A methionine on one of the target's helices marks the spot where the CDR1 and CDR2 loops of the starting nanobody come together. The target is an HPt domain-containing protein from Planctomycetota, possibly one domain of a longer chain. All structures and binding effects described here come from calculation, with none measured.

Target sequence: MEFNINPNHQQQPTNRLVSTYSGDPEIHDLVVEFVREMPHRVRLANEAFMRGDRLRLQFWAHQMHGGAGGYGFLEISKKAAILEKTISTNQPLENIFQALLVVTNLCERASAN

Starting nanobody: QVQLVESGGGSVQAGGSLRLSCAASGVTFPPYIMGWFRQAPGKQREFVAAINEDGDIAYYADSVKGRFTITRDNAKNTMYLQMDSLKPEDTAVYYCNARVQLSERRSGTYWGQGTQVTVSS

Predicted starting complex, target first:
Amino acid sequence: MEFNINPNHQQQPTNRLVSTYSGDPEIHDLVVEFVREMPHRVRLANEAFMRGDRLRLQFWAHQMHGGAGGYGFLEISKKAAILEKTISTNQPLENIFQALLVVTNLCERASAN
Amino acid sequence: QVQLVESGGGSVQAGGSLRLSCAASGVTFPPYIMGWFRQAPGKQREFVAAINEDGDIAYYADSVKGRFTITRDNAKNTMYLQMDSLKPEDTAVYYCNARVQLSERRSGTYWGQGTQVTVSS
């Protein structure tokens, strides 16, 4: 069901993942910058996967696991931990790619507002 | 607006072959990853194959290795899945997936609507 996306004009996720700190004036600028760098982070993760660079992908997952919660993205942190574990326990390539898809989809939906 | 359209699905007997296509439109740059997933009734969607931007690196699920071949033609923004030695357990809806850079600061993941593959014994 969640994979039966409506035609073309609705291919972006319908819900943004808004930071739990969207209304916090003390850290809002940091959240904005964190979100602005997200497409670059997503591309690096996907490229590491396609090159077979297991150590780089594991490091990426570790960084997101340890850091995303501090910017108000606990669900990103949670899914990054799952990705990190699938890599560290040497699960099949398809499990790693499924976990990567989940976390990078959340990253693409991330929003400071 | 990015659009992915699958074609080439159908019914075939076990041991037969099919070739799926996925045409991407509305992209400024070739998708940096394209892939195939499939979903059988009552099961979770599973990874089948993925291919990098240049088309020189591909990954396959163990269940299809040696039988399926993924390729892409960036001049046509089209990806293909050649499926040989098909088995009844390959029966599923096959979905195209693409990872796209929309701009310097935006990216997205897009899915096609799916194409049915049915393999009978």

Numbering runs sequentially along each chain, without an antibody scheme. That methionine is the target's Met50. Nearby, the target's Phe97 and Leu101 lie against the binder's framework, while its Arg43 and Glu108 offer charged partners to the loops. Each mutant is made from the best design so far and compared with it.

## Tyr32 and Tyr110 to phenylalanine

Phenylalanine in place of both Tyr32 and Tyr110 of the binder is predicted to impair binding. Tyr32, in CDR1, rests against the target's Arg43 and Asn46 and hydrogen-bonds to the latter, while Tyr110, in CDR3, has no lasting contact. The mutant yields no reliable pose. Losing the Tyr32 hydroxyl may matter, but the two substitutions cannot be separated.

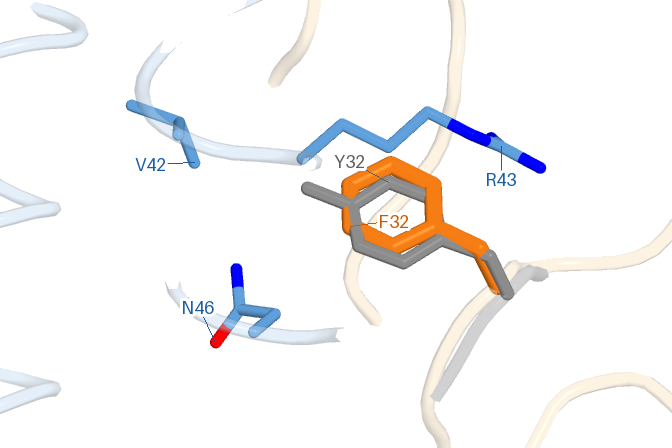
Phenylalanine in place of Tyr32, with the old side chain gray, the new one orange and the target's Val42, Arg43 and Asn46 blue. Only one of the repeated predictions is pictured each time, with dashes for its possible hydrogen bonds; the text counts only contacts that most of the models share.

## Gln101 to histidine

With histidine in place of the binder's Gln101, the mutant is disfavored by the calculation. This CDR3 glutamine only grazes the target's Pro39 and Arg43, and the mutant cannot be placed with confidence. Such light contacts do not explain the loss, though a rigid ring may fit here less easily than a flexible amide.

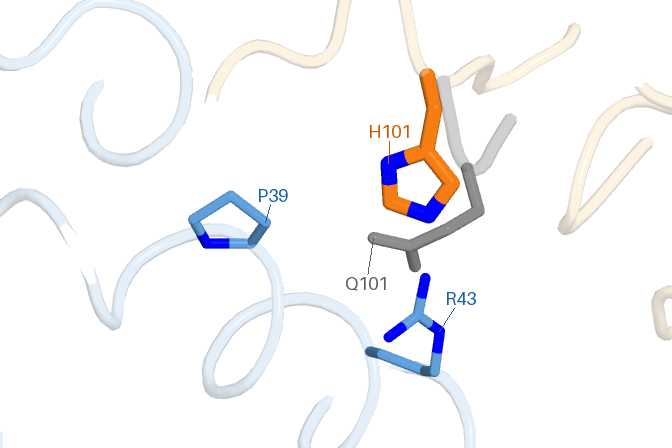
Histidine in place of Gln101, beside the target's Pro39 and Arg43.

## Tyr32 to aspartate, Gly108 to arginine

Aspartate in place of the binder's Tyr32, with arginine in place of its Gly108, gives a predicted loss. No dependable pose emerges. Aspartate lacks the ring that lies on the target's Arg43 and Asn46, and arginine adds bulk where CDR3 just brushes the target's Glu108. Either could outweigh the appeal of pairing opposite charges.

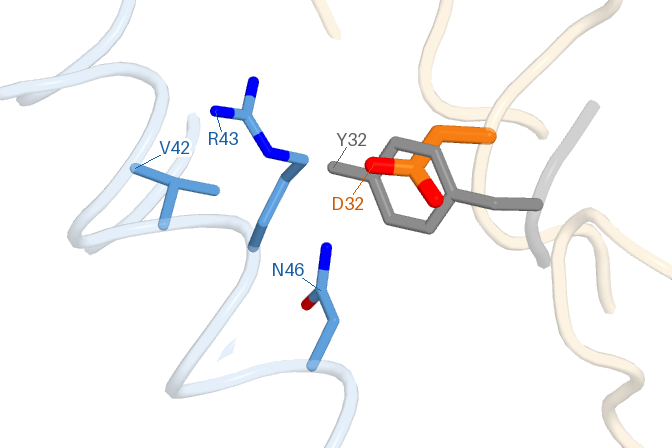
Aspartate in place of Tyr32, with the target's Val42, Arg43 and Asn46.

## Ile51 to valine, Tyr110 to aspartate

A binder with valine in place of Ile51 and aspartate in place of Tyr110 is predicted to bind far more weakly. Ile51, in CDR2, scarcely reaches the target's Met50, Tyr110 has no stable partner, and the mutant's pose is uncertain. The contacts do not account for so large an effect, which may arise within the nanobody itself.

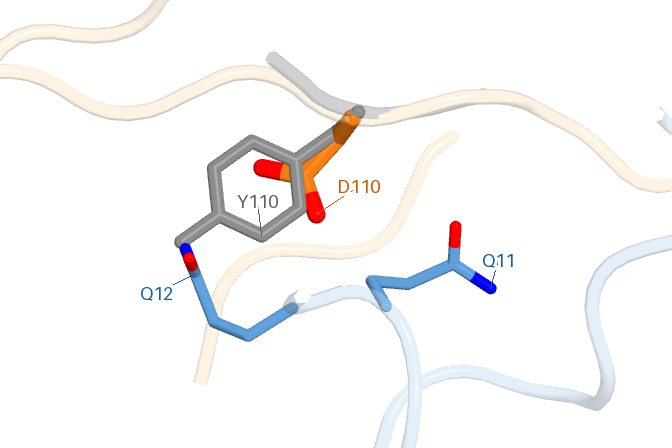
Aspartate in place of Tyr110 near the target's Gln11 and Gln12, with the mutant overlaid on the earlier design's pose.

## Ser107 to aspartate

Aspartate in place of the binder's Ser107 is predicted to impair binding. The CDR3 serine sits against the target's Pro39, and the mutant has no trustworthy pose. A carboxylate is probably costly to shield from water against a nonpolar proline ring.

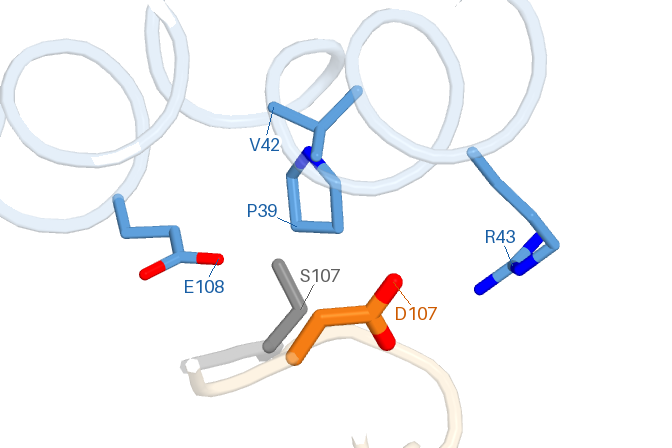
Aspartate in place of Ser107, with the target's Pro39, Val42, Arg43 and Glu108.

## Glu53 to glutamine

Glutamine in place of the binder's Glu53 is strongly disfavored by the calculation. This CDR2 glutamate forms a salt bridge with the target's Arg43, and the mutant settles into no clear pose. Glutamine keeps nearly the same shape without the charge, which suggests that the charge is what counts.

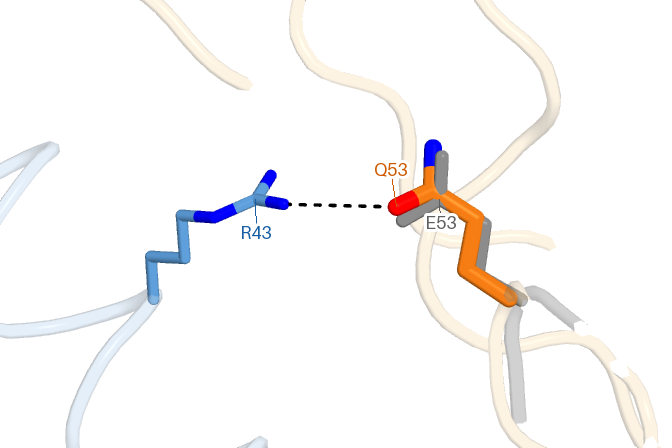
Glutamine in place of Glu53, next to the target's Arg43.

## Tyr32 to glutamate, Arg105 to tyrosine

For glutamate in place of the binder's Tyr32 and tyrosine in place of its Arg105, the result is a predicted loss. The second substitution removes a CDR3 positive charge close to the target's Arg36, which should ease repulsion, but the first gives up the ring against its Arg43 and Asn46. The pose is unresolved. Every mutant lacking Tyr32 has fared worse, though always alongside another substitution.

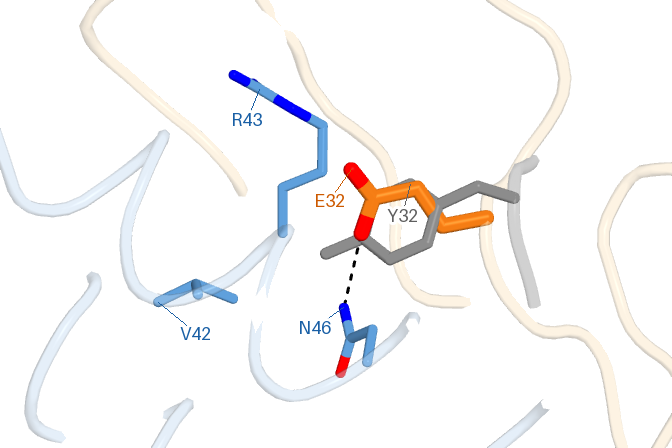
Glutamate in place of Tyr32, with the target's Val42, Arg43 and Asn46.

## Glu53 to serine, Tyr59 to phenylalanine

Serine in place of the binder's Glu53, together with phenylalanine in place of its Tyr59, is predicted to impair binding. Serine loses the salt bridge to the target's Arg43 and finds no replacement. In CDR2, Tyr59 hydrogen-bonds to the target's backbone at Phe49, Met50 and Gly52, and lies against Phe49, Met50 and Leu93. Phenylalanine keeps only the packing with Phe49 and Leu93. Either substitution could be responsible.

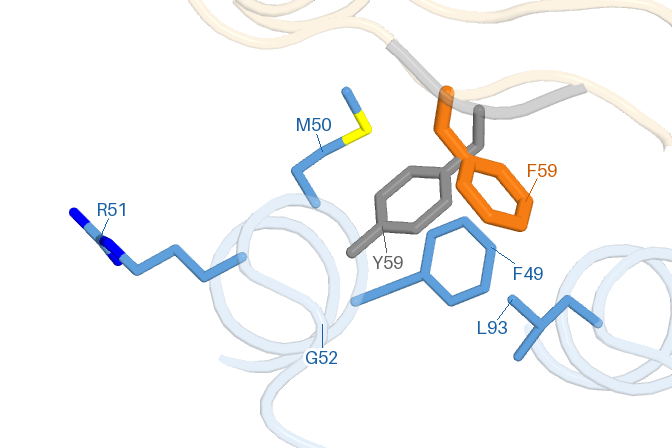
Phenylalanine in place of Tyr59, with the target's Phe49, Met50, Gly52 and Leu93.

## Tyr59 to methionine

Methionine in place of the binder's Tyr59 is predicted to improve binding. It gives up the hydrogen bonds but keeps the packing against the target's Phe49, Met50 and Leu93. The binder's Ile57 also settles against Met50, while its Trp111 leaves the target's Ile5. A flexible, nonpolar chain seems to suit this hydrophobic patch better than a ring does. Met59 is carried forward.

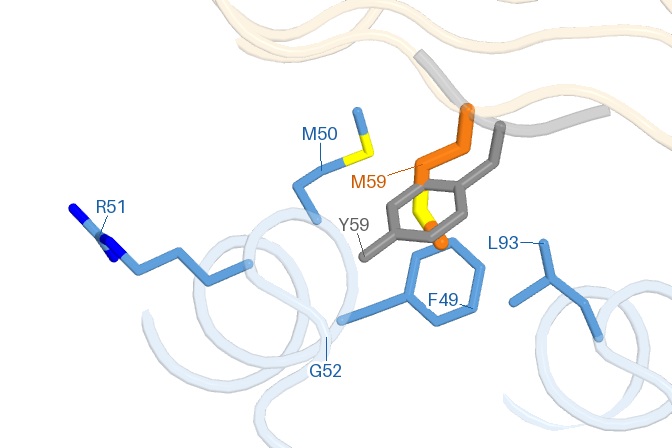
Methionine in place of Tyr59, with the target's Phe49, Met50, Gly52 and Leu93.

## Ile33 to valine, Arg99 to lysine

Valine in place of the binder's Ile33 and lysine in place of its Arg99 bring a predicted gain. In CDR1, the shorter valine stays on the target's Met50 but lets go of Asn46. In CDR3, lysine trades arginine's packing on the target's Leu101 and hydrogen bond to Thr104 for packing on Asn46 and Phe97. Valine may make room for lysine, though neither can be credited alone. Both join the best design so far.

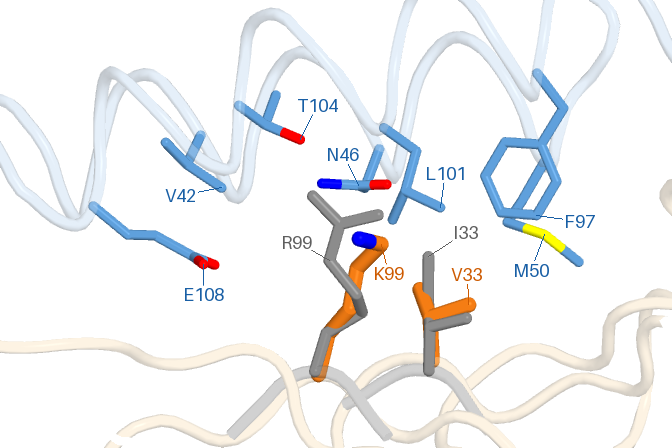
Lysine in place of Arg99 and valine in place of Ile33, with target residues including Asn46, Met50, Phe97, Leu101 and Thr104.

## Met59 to tyrosine

With tyrosine in place of the binder's Met59, the mutant is predicted to bind much more weakly. The restored ring touches the target's Met50 and Leu93, but misses Phe49 and does not recover its earlier hydrogen bonds. The binder's Tyr32 also loses its packing on the target's Asn46, and Lys99 comes away from Phe97. The ring may unsettle the fit well beyond its own pocket.

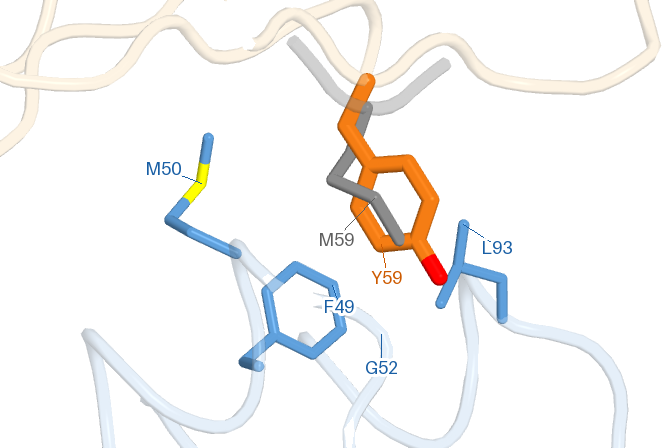
Tyrosine in place of Met59, with the target's Phe49, Met50, Gly52 and Leu93.

## Lys99 to threonine, Arg105 to histidine

Threonine in place of the binder's Lys99, with histidine in place of its Arg105, is disfavored by the calculation. Histidine removes the like-charge pairing with the target's Arg36 and hydrogen-bonds to it. Threonine, however, loses the target's Phe97 and only skims Val42, Asn46 and Glu108. The binder's Val33 takes over packing on Asn46 from Tyr32, and Trp111 loses a backbone hydrogen bond to the target's Gln10. The short threonine is a plausible cause, but is not tested alone.

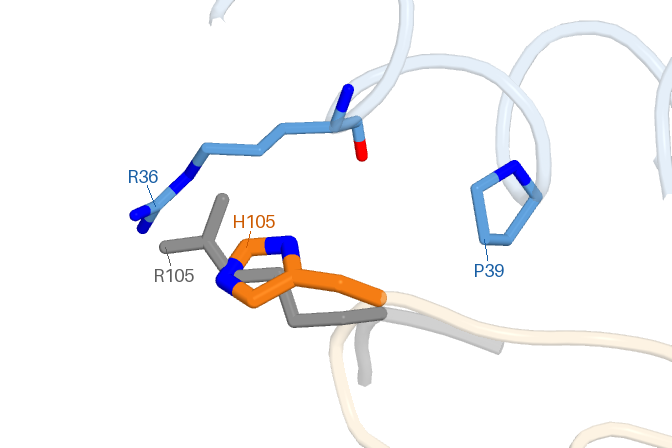
Histidine in place of Arg105, beside the target's Arg36 and Pro39.

## Lys99 to tyrosine

Tyrosine in place of the binder's Lys99 produces a large predicted loss. Lysine lies against the target's Asn46 and Phe97, whereas the mutant has no convincing pose. A broad ring may not fit the space that a slender chain occupies, and the lost positive charge could also matter.

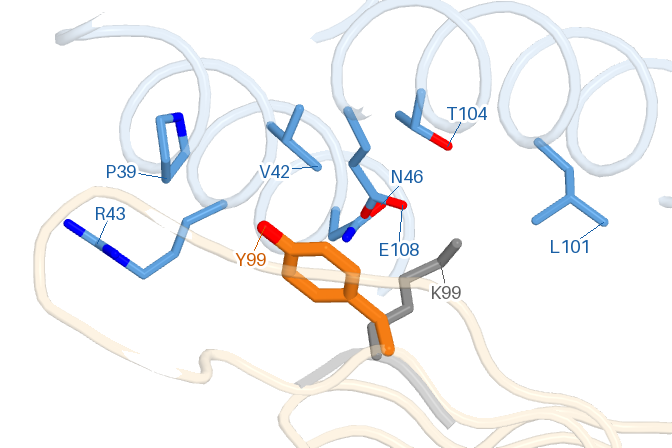
Tyrosine in place of Lys99, with target residues including Val42, Asn46, Leu101 and Thr104.

## Arg105 to methionine, Thr109 to histidine

Methionine in place of the binder's Arg105 and histidine in place of its Thr109 are predicted to impair binding severely. Methionine leaves the target's Arg36 and just reaches Pro39. Histidine packs against the target's Asn105 and Glu108 and still hydrogen-bonds to Glu108, but the backbone bond made by Thr109 is gone. The binder's Ile57 gains the target's Arg51, while Trp111 loses its bond to Gln10. CDR3 may be less well anchored, through either substitution.

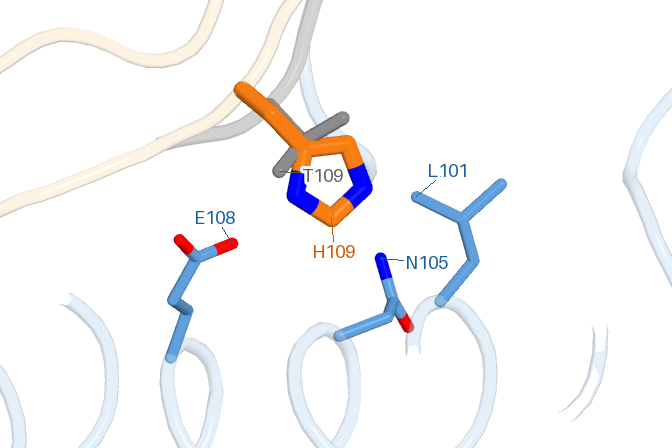
Histidine in place of Thr109, with the target's Leu101, Asn105 and Glu108.

## Tyr110 to glutamate

The calculation disfavors glutamate in place of the binder's Tyr110. In the best design so far, this tyrosine lies against Gln11 and Gln12 near the target's N terminus. Glutamate holds neither, and the neighboring Trp111 loses its backbone bond to the target's Gln10. The ring probably offers this loop a surface that a carboxylate cannot.

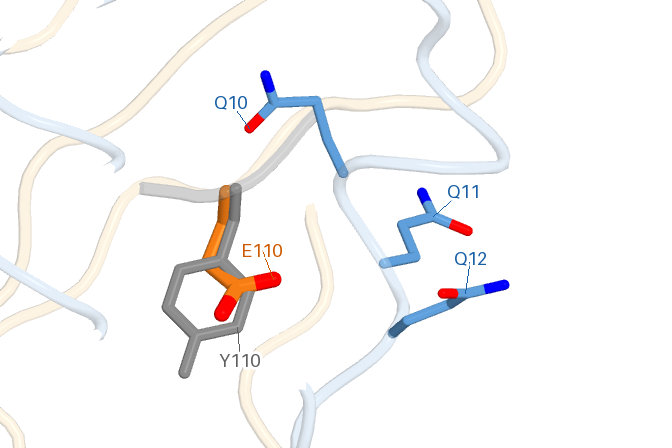
Glutamate in place of Tyr110, with the target's Gln10, Gln11 and Gln12.

## Met59 to tryptophan

A binder with tryptophan in place of Met59 is predicted to bind more weakly. The indole hydrogen-bonds to the backbone of the target's Met50 and contacts Met50, Gly52 and Leu93, but gives up Phe49. As with tyrosine, a hydrogen bond here appears to be worth less than methionine's adaptable fit.

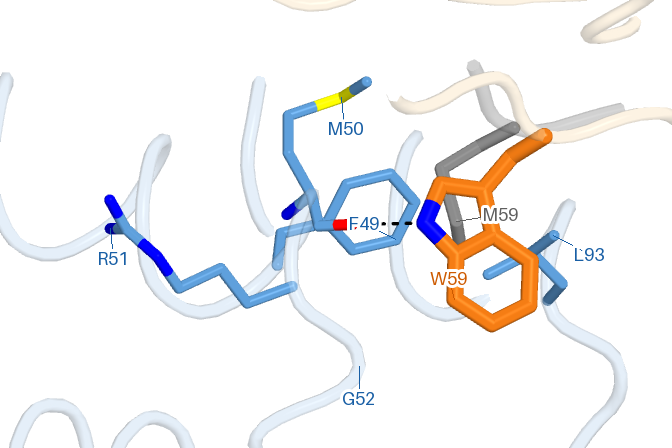
Tryptophan in place of Met59, with the target's Phe49, Met50, Gly52 and Leu93.

## Ile57 to threonine, Ser107 to valine

Threonine in place of the binder's Ile57, with valine in place of its Ser107, is favored by the calculation. In CDR2, threonine keeps a glancing contact with the target's Met50 and drops one with Arg51. Valine keeps the target's Pro39 and adds Val42. The binder's Gln101 gains a hydrogen bond to the target's Arg43, while Trp111 loses its bond to Gln10. Better nonpolar packing would fit the earlier result with aspartate at 107, although threonine may contribute. Both substitutions are kept.

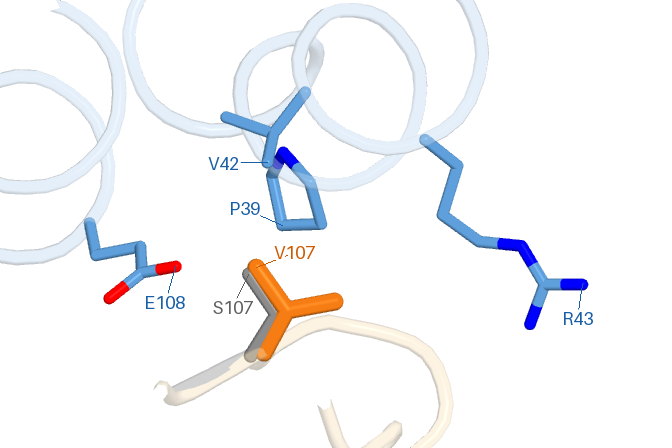
Valine in place of Ser107, with the target's Pro39, Val42, Arg43 and Glu108.

## The resulting design

The best design overall carries Val33, Thr57, Met59, Lys99 and Val107. It is predicted to bind far more tightly than the starting nanobody, and its modelled interface is confident.

Final sequence: QVQLVESGGGSVQAGGSLRLSCAASGVTFPPYVMGWFRQAPGKQREFVAAINEDGDTAMYADSVKGRFTITRDNAKNTMYLQMDSLKPEDTAVYYCNAKVQLSERRVGTYWGQGTQVTVSS

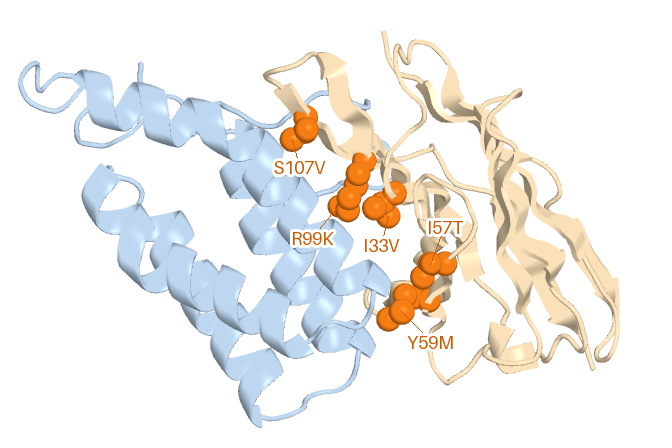
The whole final complex, with the target pale blue, the binder pale orange and the side chains that differ from the start as orange spheres.

## What this target wants

The predictions favor nonpolar cover for the target's Phe49, Met50, Leu93, Phe97 and Leu101. The binder supplies it through flexible Met59, small Val33 and Ala50, and the framework's Phe37 and Phe47, although Ala50 and these phenylalanines are never varied. Slender Lys99 reaches the target's Asn46 and Phe97, and Val107 covers its Pro39 and Val42, each adopted as one of a pair of substitutions.

Among polar contacts, the predictions most clearly favor a negative charge at binder position 53, opposite the target's Arg43. They also support keeping the binder's Gln101 by Arg43 and Tyr110 by the N-terminal loop. With less certainty, they support Tyr32 against the target's Asn46 and Thr109 bonded to its Glu108.

The calculations disfavor aromatic rings at binder positions 59 and 99, and acidic side chains at 107 and 110. The binder's Arg105 remains close to the target's Arg36, yet no mutant that replaces it comes out ahead. Each of those carries a second substitution, so the value of removing that charge is still open.